# Engineering a minibinder against a PRD domain protein

The target is a PRD domain protein from Anaerotruncus colihominis.

Target sequence: MTTLDRVKNVEEKMELTPELSASVEKHVPALLEDLEREGVAFDENSGIGFISHAINLVKRLESGEKVNDLGEDVLSQLEKDALNASRKVLEPIEKAYGITLDHSELALVTIHVQAAMMKMKKA

Starting binder sequence: NKIEELLEEFLEDLEEMLKEFFLFFEILSEMYEESKKKGSDAFSEEDFRLMIKLFIEDFKYYFNYKLEKFLKKLKKKKK

Computed backbone of the complex, before any changes:
């Protein structure tokens, strides 16, 4: 099963417009593939969770909706490896939309990455 | 007993889903407790509540995904 197939399976349940689906299929498989290159793998369940979150992130980027911005200090409490991987893989989507994700969005992605890393250590 | 097997699979999926979201909740709780311990407002109670709300949104999509998978399997057993 390809990374794109995993993303398509999740987006089928979310009833996205064709325009949003195109953006999702452009960005979300790339996020997963870039995370794999950084050594972060999601199992079936954590992958569904991350893909669902990433689709909502693209949806917010398309609509201009923002989550409340957390202070920069919140990032210091996240695991460094997870935060570094997250910053790196989010750069292409930031460039595509011409924005810098706020601390809240970075923190949300990082928590998913951190949880995946913790599950990999227990496996 | 195919229907019982499908229900058991769905309940196992639900259990795994809940374990995943409790892991996220645990991470958030540690961040909040660490902020309180240092006397810092870097991660306030309001921030904690916001992050929980956002994970609930993710959980809704995750749950719907697993539910639709289960319902499709039930439809296949009818014909």
């Amino acid at each position: 099963m390809t990374t794109l197939d995993r993303v398509k399976n999740v987006e089928e349940k979310m009833e996205l417009t064709p325009e949003l689906s195109a953006s999702v299929e452009k960005h979300v498989p790339a996020l997963l593939e870039d995370l794999e290159r950084e050594g972060v793998a999601f199992d079936e369940n954590s992958g569904i969770g991350f893909i669902s979150h990433a689709i909502n992130l693209v949806k917010r980027l398309e609509s201009g909706e923002k989550v409340n911005d957390l202070g920069e200090d919140v990032l210091s409490q996240l695991e460094k490896d997870a935060l570094n991987a997250s910053r790196k893989v989010l750069e292409p989507i930031e460039k595509a939309y011409g924005i810098t994700l706020d601390h809240s969005e970075l923190a949300l992605v990082t928590i998913h990455v951190q949880a995946a890393m913790m599950k990999m250590k227990k496996a | 007993n195919k229907i019982e097997e499908l229900l058991e699979e769905f309940l196992e999926d639900l259990e795994e889903m809940l374990k995943e979201f409790f892991l996220f909740f645990e991470i958030l709780s540690e961040m909040y407790e660490e902020s309180k311990k240092k006397g810092s407002d870097a991660f306030s109670e309001e921030d904690f509540r916001l992050m929980i709300k956002l994970f609930i949104e993710d959980f809704k999509y995750y749950f719907n995904y697993k539910l639709e998978k289960f319902l499709k399997k039930l439809k296949k057993k009818k014909k």

All structures and binding outcomes described here are computed predictions, not measurements.

## The second helix and the loop region

Round 1 makes Tyr61Ser and Tyr65Arg in the starting binder, the first parent. Tyr61 lies against target Met14 and Asn56, and Tyr65 against target Asn9, Val10, Lys13 and Ile48. Computationally, the variant binds less well than the parent. It has no reliable bound position, perhaps because neither polar replacement covers this partly nonpolar patch as a ring does.

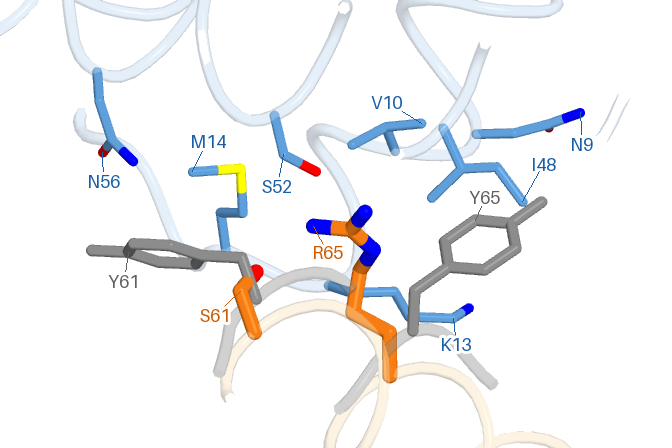
Tyr61Ser and Tyr65Arg overlaid on the parent's pose, with old side chains gray, new ones orange and target residues, including Val10, Met14 and Ile48, blue. These views use one predicted model apiece and draw its polar contacts as dashes; the text follows the consensus of the predictions, so the two can differ.

Round 2 pairs Tyr65Lys with Phe43Val, at a loop residue touching target Val74. With these substitutions, the parent is expected to remain the better binder. The variant's placement is uncertain, and the loss of either ring could be responsible.

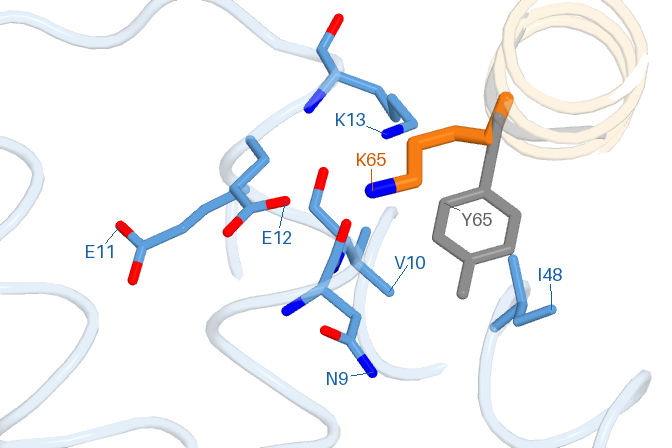
Tyr65Lys overlaid on the parent's pose, near target Val10, Lys13 and Ile48.

Round 3 tries Met31Tyr and Leu54Ile. Met31, in the first helix, touches target Leu78; Leu54, in the second, touches target Val67 and Leu108. Predicted binding strength shrinks. No dependable complex emerges, though a rigid ring or a shifted branch may fit these aliphatic surfaces poorly.

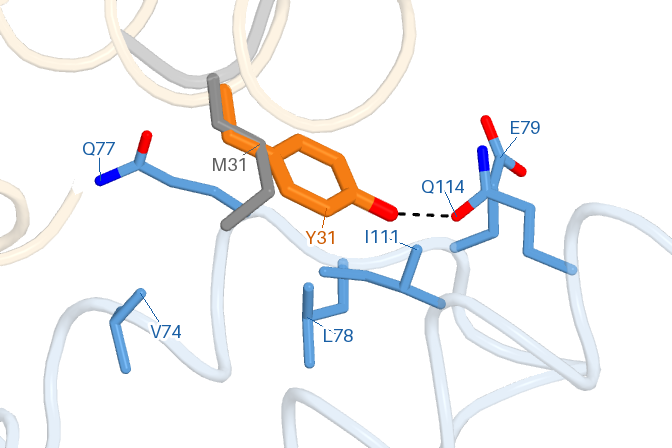
Met31Tyr near target Val74, Gln77, Leu78 and Ile111.

Round 4 combines Glu30Arg, Ser35Ala and Tyr61Phe. Glu30 has no steady partner, Ser35 grazes target Gln77, and Tyr61 meets target Met14 and Asn56. Predicted affinity increases, and the variant becomes the parent. Arg30 hydrogen-bonds to the backbone of target Gln77, Ala35 grazes target Val74, and Phe61 settles against target Val10, Lys13, Met14, Ile48 and Ser52. Losing the hydroxyl may suit the ring to this largely nonpolar site, but no substitution can be credited alone.

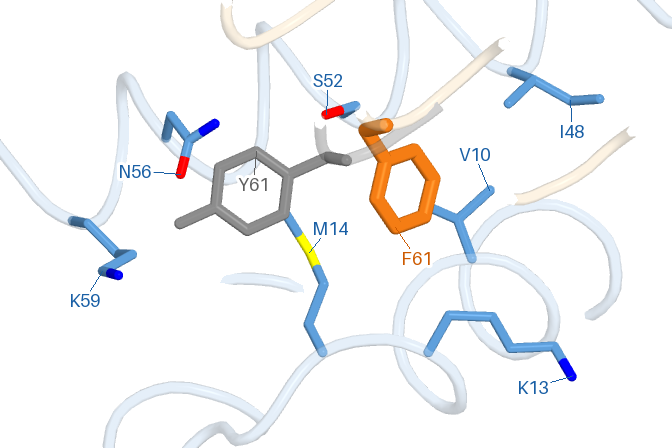
Tyr61Phe among target Val10, Lys13, Met14, Ile48 and Ser52.

## Nonpolar contacts along both helices

Round 5 introduces Ile27Arg and Tyr65Glu. Ile27 rests on target Ile111, and Tyr65 on target Lys13 and Ile48. The variant is computed to bind far less well than the parent. It cannot be placed reliably, plausibly because both substitutions put charges where packing would strip them of water.

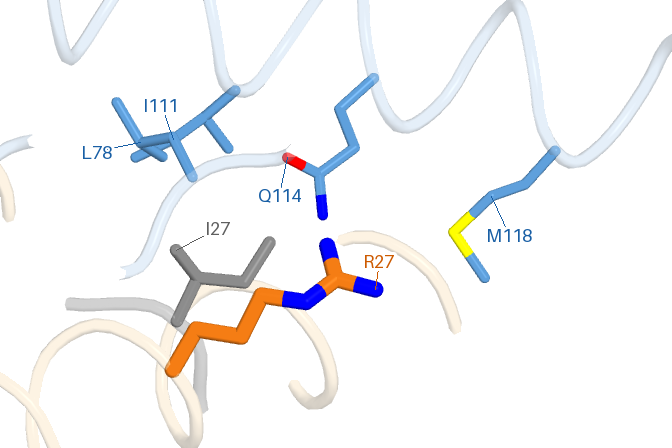
Ile27Arg overlaid on the parent's pose, near target Leu78, Ile111, Gln114 and Met118.

Round 6 makes Arg30Glu, Phe43Leu and Met51Ala. Arg30 bonds to the backbone of target Gln77, Phe43 covers target Leu70 and Val74, and Met51 touches target Leu70 and Leu108. After these changes, the parent is predicted to be much the better binder. No trustworthy pose results. Glutamate cannot donate arginine's hydrogen bond, and the smaller side chains probably leave target Leu70 less covered.

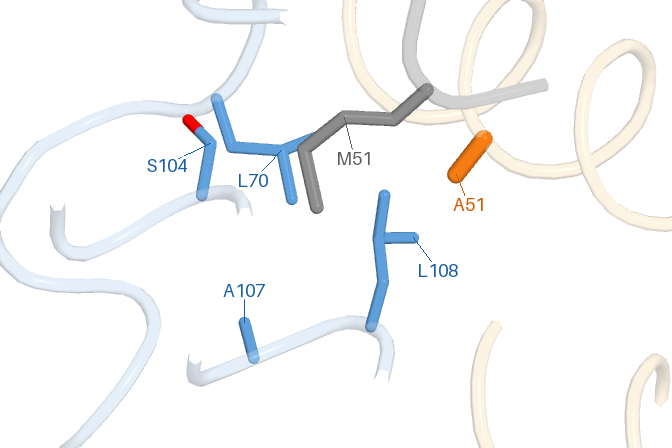
Met51Ala near target Leu70, Ser104, Ala107 and Leu108.

Round 7 tests Phe61Trp and Tyr65Arg, at two rings that share target Lys13 and Ile48. Modelled binding strength shrinks sharply, and the binding geometry is unresolved. Tryptophan may be too large, although the loss of Tyr65, shared with earlier weakened variants, could suffice.

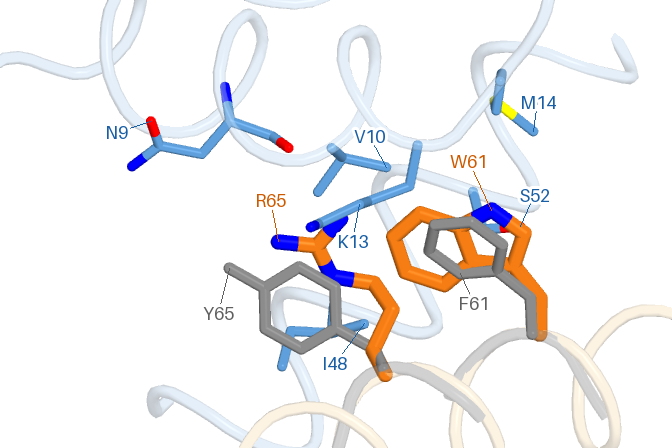
Phe61Trp and Tyr65Arg overlaid on the parent's pose, near target Val10, Lys13, Met14 and Ile48.

## The loop and the first helix

Round 8 makes Ala42Ser and Asp47His. Ala42 only brushes target Leu70, Gly71 and Val74, while Asp47 hydrogen-bonds to target Asn68 and touches Leu70. Computed affinity increases, and both substitutions are carried forward. Ser42 forms a backbone-to-backbone hydrogen bond with target Gly71 and also bonds to target Asp73. His47 lies along target Asn68, Asp69 and Leu70, hydrogen-bonding to the Asn68 backbone and to target Ser104. Together they probably fasten the binder to this target loop, whose exposed backbone offers polar partners.

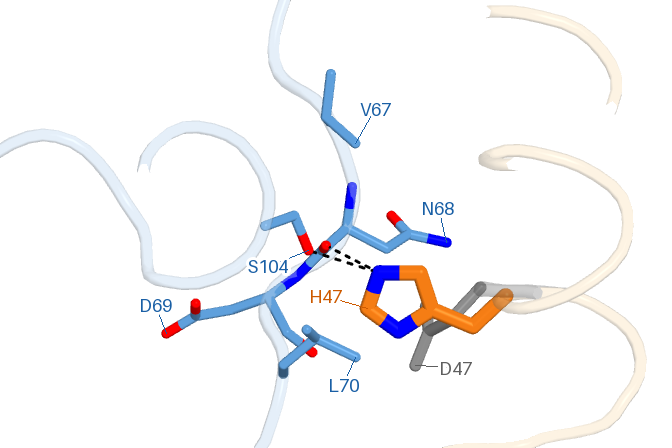
Asp47His beside target Asn68, Asp69, Leu70 and Ser104.

Round 9 tries Phe24Leu and Phe43Leu. Phe24 sits on target Ile111, His112 and Ala115, and Phe43 on target Leu70 and Val74. Computationally, the variant compares very unfavorably with the parent. Leu24 no longer reaches target Ala115, and Leu43 loses target Val74. Leucine is still hydrophobic, which suggests that ring size and shape matter at one or both sites.

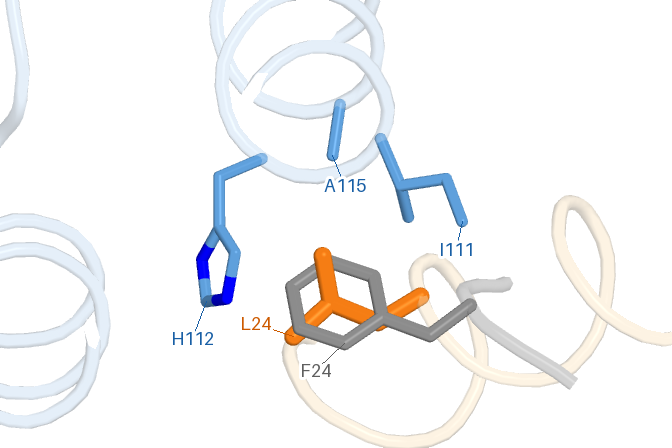
Phe24Leu beside target Ile111, His112 and Ala115.

Round 10 introduces Glu20Arg and Glu68Met. Glu20 touches target Ser46, and Glu68 forms a salt bridge with target Lys13. With this pair installed, the parent is expected to remain far ahead. Arg20 keeps its contact and adds a hydrogen bond to target His112, but Met68 finds no steady partner and Ser42 loses its backbone bond to target Gly71. These losses may outweigh the gain.

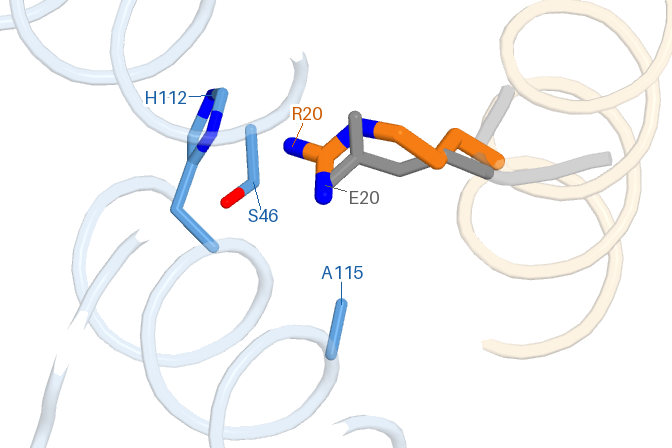
Glu20Arg near target Ser46, His112 and Ala115.

Round 11 combines Glu20Asn, again opposite target Ser46, with Met31Tyr, where methionine now contacts target Val74, Gln77 and Leu78. Predicted binding strength falls steeply. Asn20 merely grazes target Ala115, Tyr31 lies on target Leu70, Asp73 and Val74, and binder Phe24 loses target His112 and Ala115. The bulkier tyrosine may displace the first helix, a reading compatible with round 3.

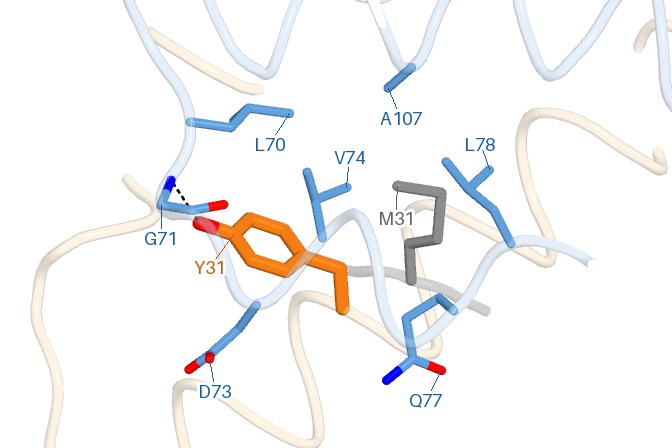
Met31Tyr among target Leu70, Asp73, Val74, Gln77 and Leu78.

## Along the second helix

Round 12 makes Ser40Asp and Met51Lys. Ser40 lightly touches target Asp73, and Met51 rests against target Leu70 and Leu108. Modelled affinity decreases greatly, with no credible docking arrangement. Aspartate may repel target Asp73, while lysine would bring a charge against the leucines.

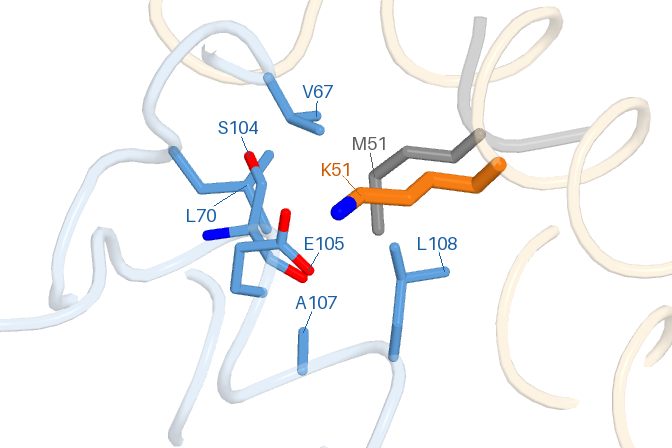
Met51Lys overlaid on the parent's pose, near target Leu70, Ser104 and Leu108.

Round 13 tests Leu50Ile and Lys69Glu. Leu50 touches target Val67, and Lys69 has no steady contact. Computationally, the variant binds better than the parent and replaces it. Ile50 now meets target Asn68, and binder Asp13 and Met17 gain packing against target Asn45. Glu69, however, sits near the like charge of target Glu44, so the local contacts do not readily explain the gain.

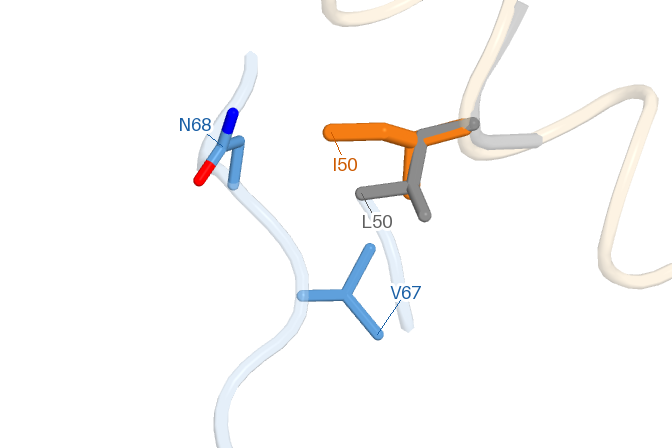
Leu50Ile beside target Val67 and Asn68.

## The first helix and the polar rim

Round 14 introduces Glu16Gln and Ile27Val. Glu16 lies near target Asp43, hydrogen-bonds to target Asn45 and forms a salt bridge with target Lys119; Ile27 touches target Ile111. If both are substituted, the parent is predicted to be the better binder by far. Val27 keeps its contact, but Gln16 only brushes Lys119. Losing the polar links is a plausible cause, though the shorter valine may contribute.

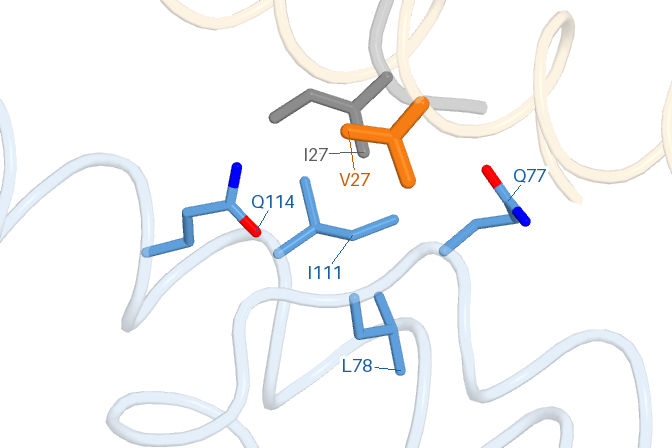
Ile27Val near target Gln77, Leu78, Ile111 and Gln114.

Round 15 makes Lys38Glu, Ser42Val and Leu54Val. Lys38 grazes target Ser76, Ser42 bonds to target Gly71 and Asp73, and Leu54 touches target Val67. Computed binding strength shrinks markedly. Glu38 skims target Gln77, Val54 shifts to target Leu108, and Val42 meets target Asp73 and Gln77 without hydrogen bonding. Binder Glu16 also loses its bonds, suggesting that the whole binder sits differently.

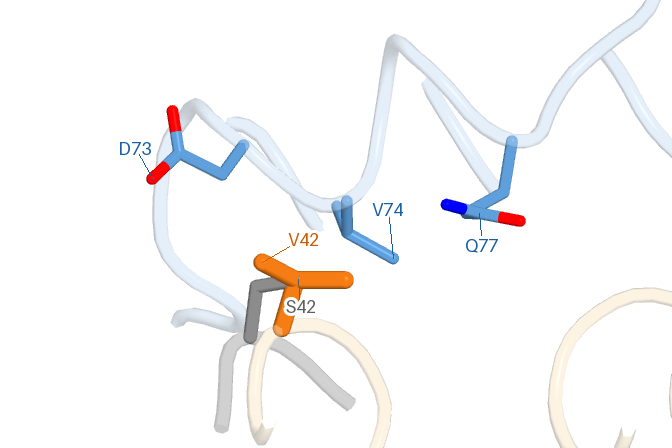
Ser42Val near target Asp73, Val74 and Gln77, with the parent overlaid on the variant's pose.

Round 16 tries Phe43Tyr and His47Phe. Phe43 covers target Leu70 and Val74; His47 lies along target Asn68 to Leu70, now bonding to the Asp69 backbone. Predicted affinity decreases sharply. Tyr43 bonds to the backbone of target Leu70 but leaves Val74, while Phe47 touches both residues and makes no hydrogen bond. The target loop may need a polar ring at binder position 47, or the added hydroxyl may disturb the packing.

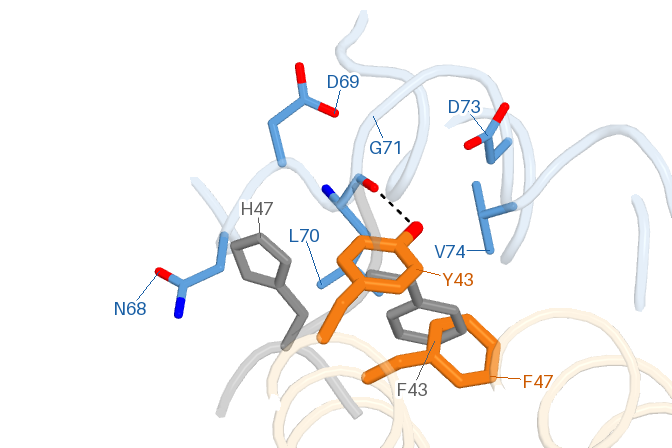
His47Phe and Phe43Tyr beside target Asn68, Asp69, Leu70 and Val74.

Round 17 pairs Ala35Pro with Glu68Tyr. Ala35 grazes target Val74, and Glu68 pairs with the charge of target Lys13. The variant is computed to bind much less well than the parent. Pro35 touches target Gln77, and Tyr68 leans on Lys13 without a salt bridge. Proline probably strains the first helix, and the lost charge pair echoes round 10.

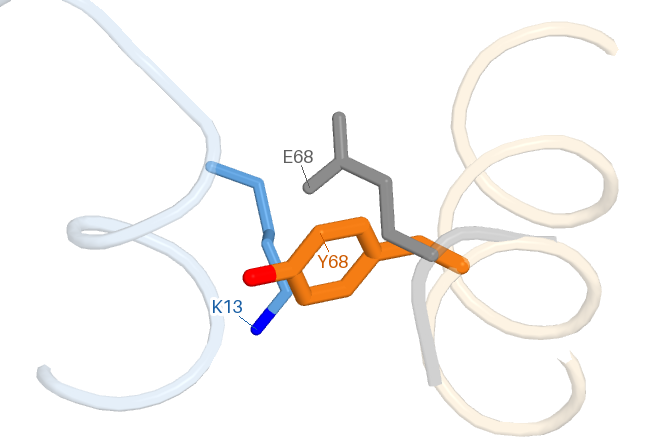
Glu68Tyr beside target Lys13.

Round 18 makes Asp13Asn and Glu34Lys. Binder Asp13 touches and hydrogen-bonds to target Asn45, and Glu34 rests on target Gln77. With these substitutions, the variant is expected to roughly match the parent, which is retained. Both new residues keep the old contacts, suggesting that neither contact depends on a negative charge.

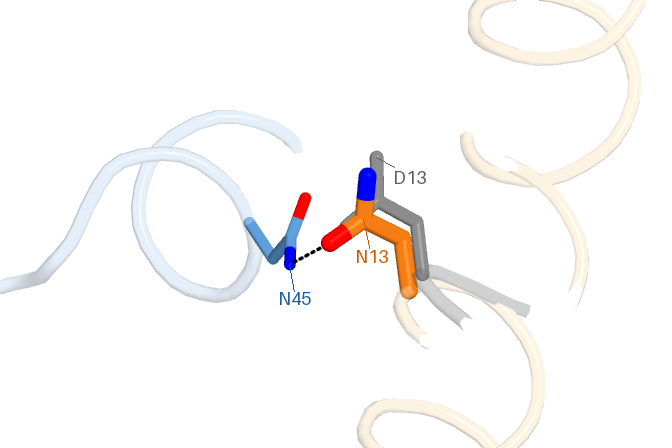
Asp13Asn beside target Asn45.

## The whole interface

The best design is the product of round 13, predicted to bind far better than the starting binder. It carries Glu30Arg, Ser35Ala, Ala42Ser, Asp47His, Leu50Ile, Tyr61Phe and Lys69Glu.

Final binder sequence: NKIEELLEEFLEDLEEMLKEFFLFFEILSRMYEEAKKKGSDSFSEEHFRIMIKLFIEDFKFYFNYKLEEFLKKLKKKKK

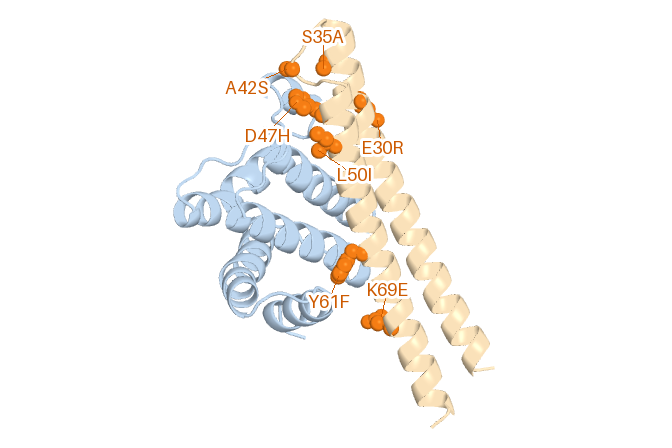
The final complex, with the target pale blue, the binder pale orange and side chains that differ from the start as orange spheres.

Because every round changes several residues, preferences at single positions are inferences. The predictions favor a nonpolar core: binder Phe24 and Ile27 on target Ile111, Met31 on target Val74 and Leu78, and Phe43 and Met51 around target Leu70. Farther along the second helix, they favor the rings of Phe61 and Tyr65 against target Val10, Lys13 and Ile48.

Around this core, they favor hydrogen-bonding residues, Ser42 and His47, facing the target stretch from Asn68 to Asp73, and acidic Glu16 and Glu68 opposite target Lys119 and Lys13, respectively. Binder positions 13 and 34 appear tolerant of a change in charge. The predictions argue against shrinking the core side chains or giving them charges, placing tyrosine at position 31 or proline in the first helix, and giving up the loop's hydrogen bonds or the flanking salt bridges.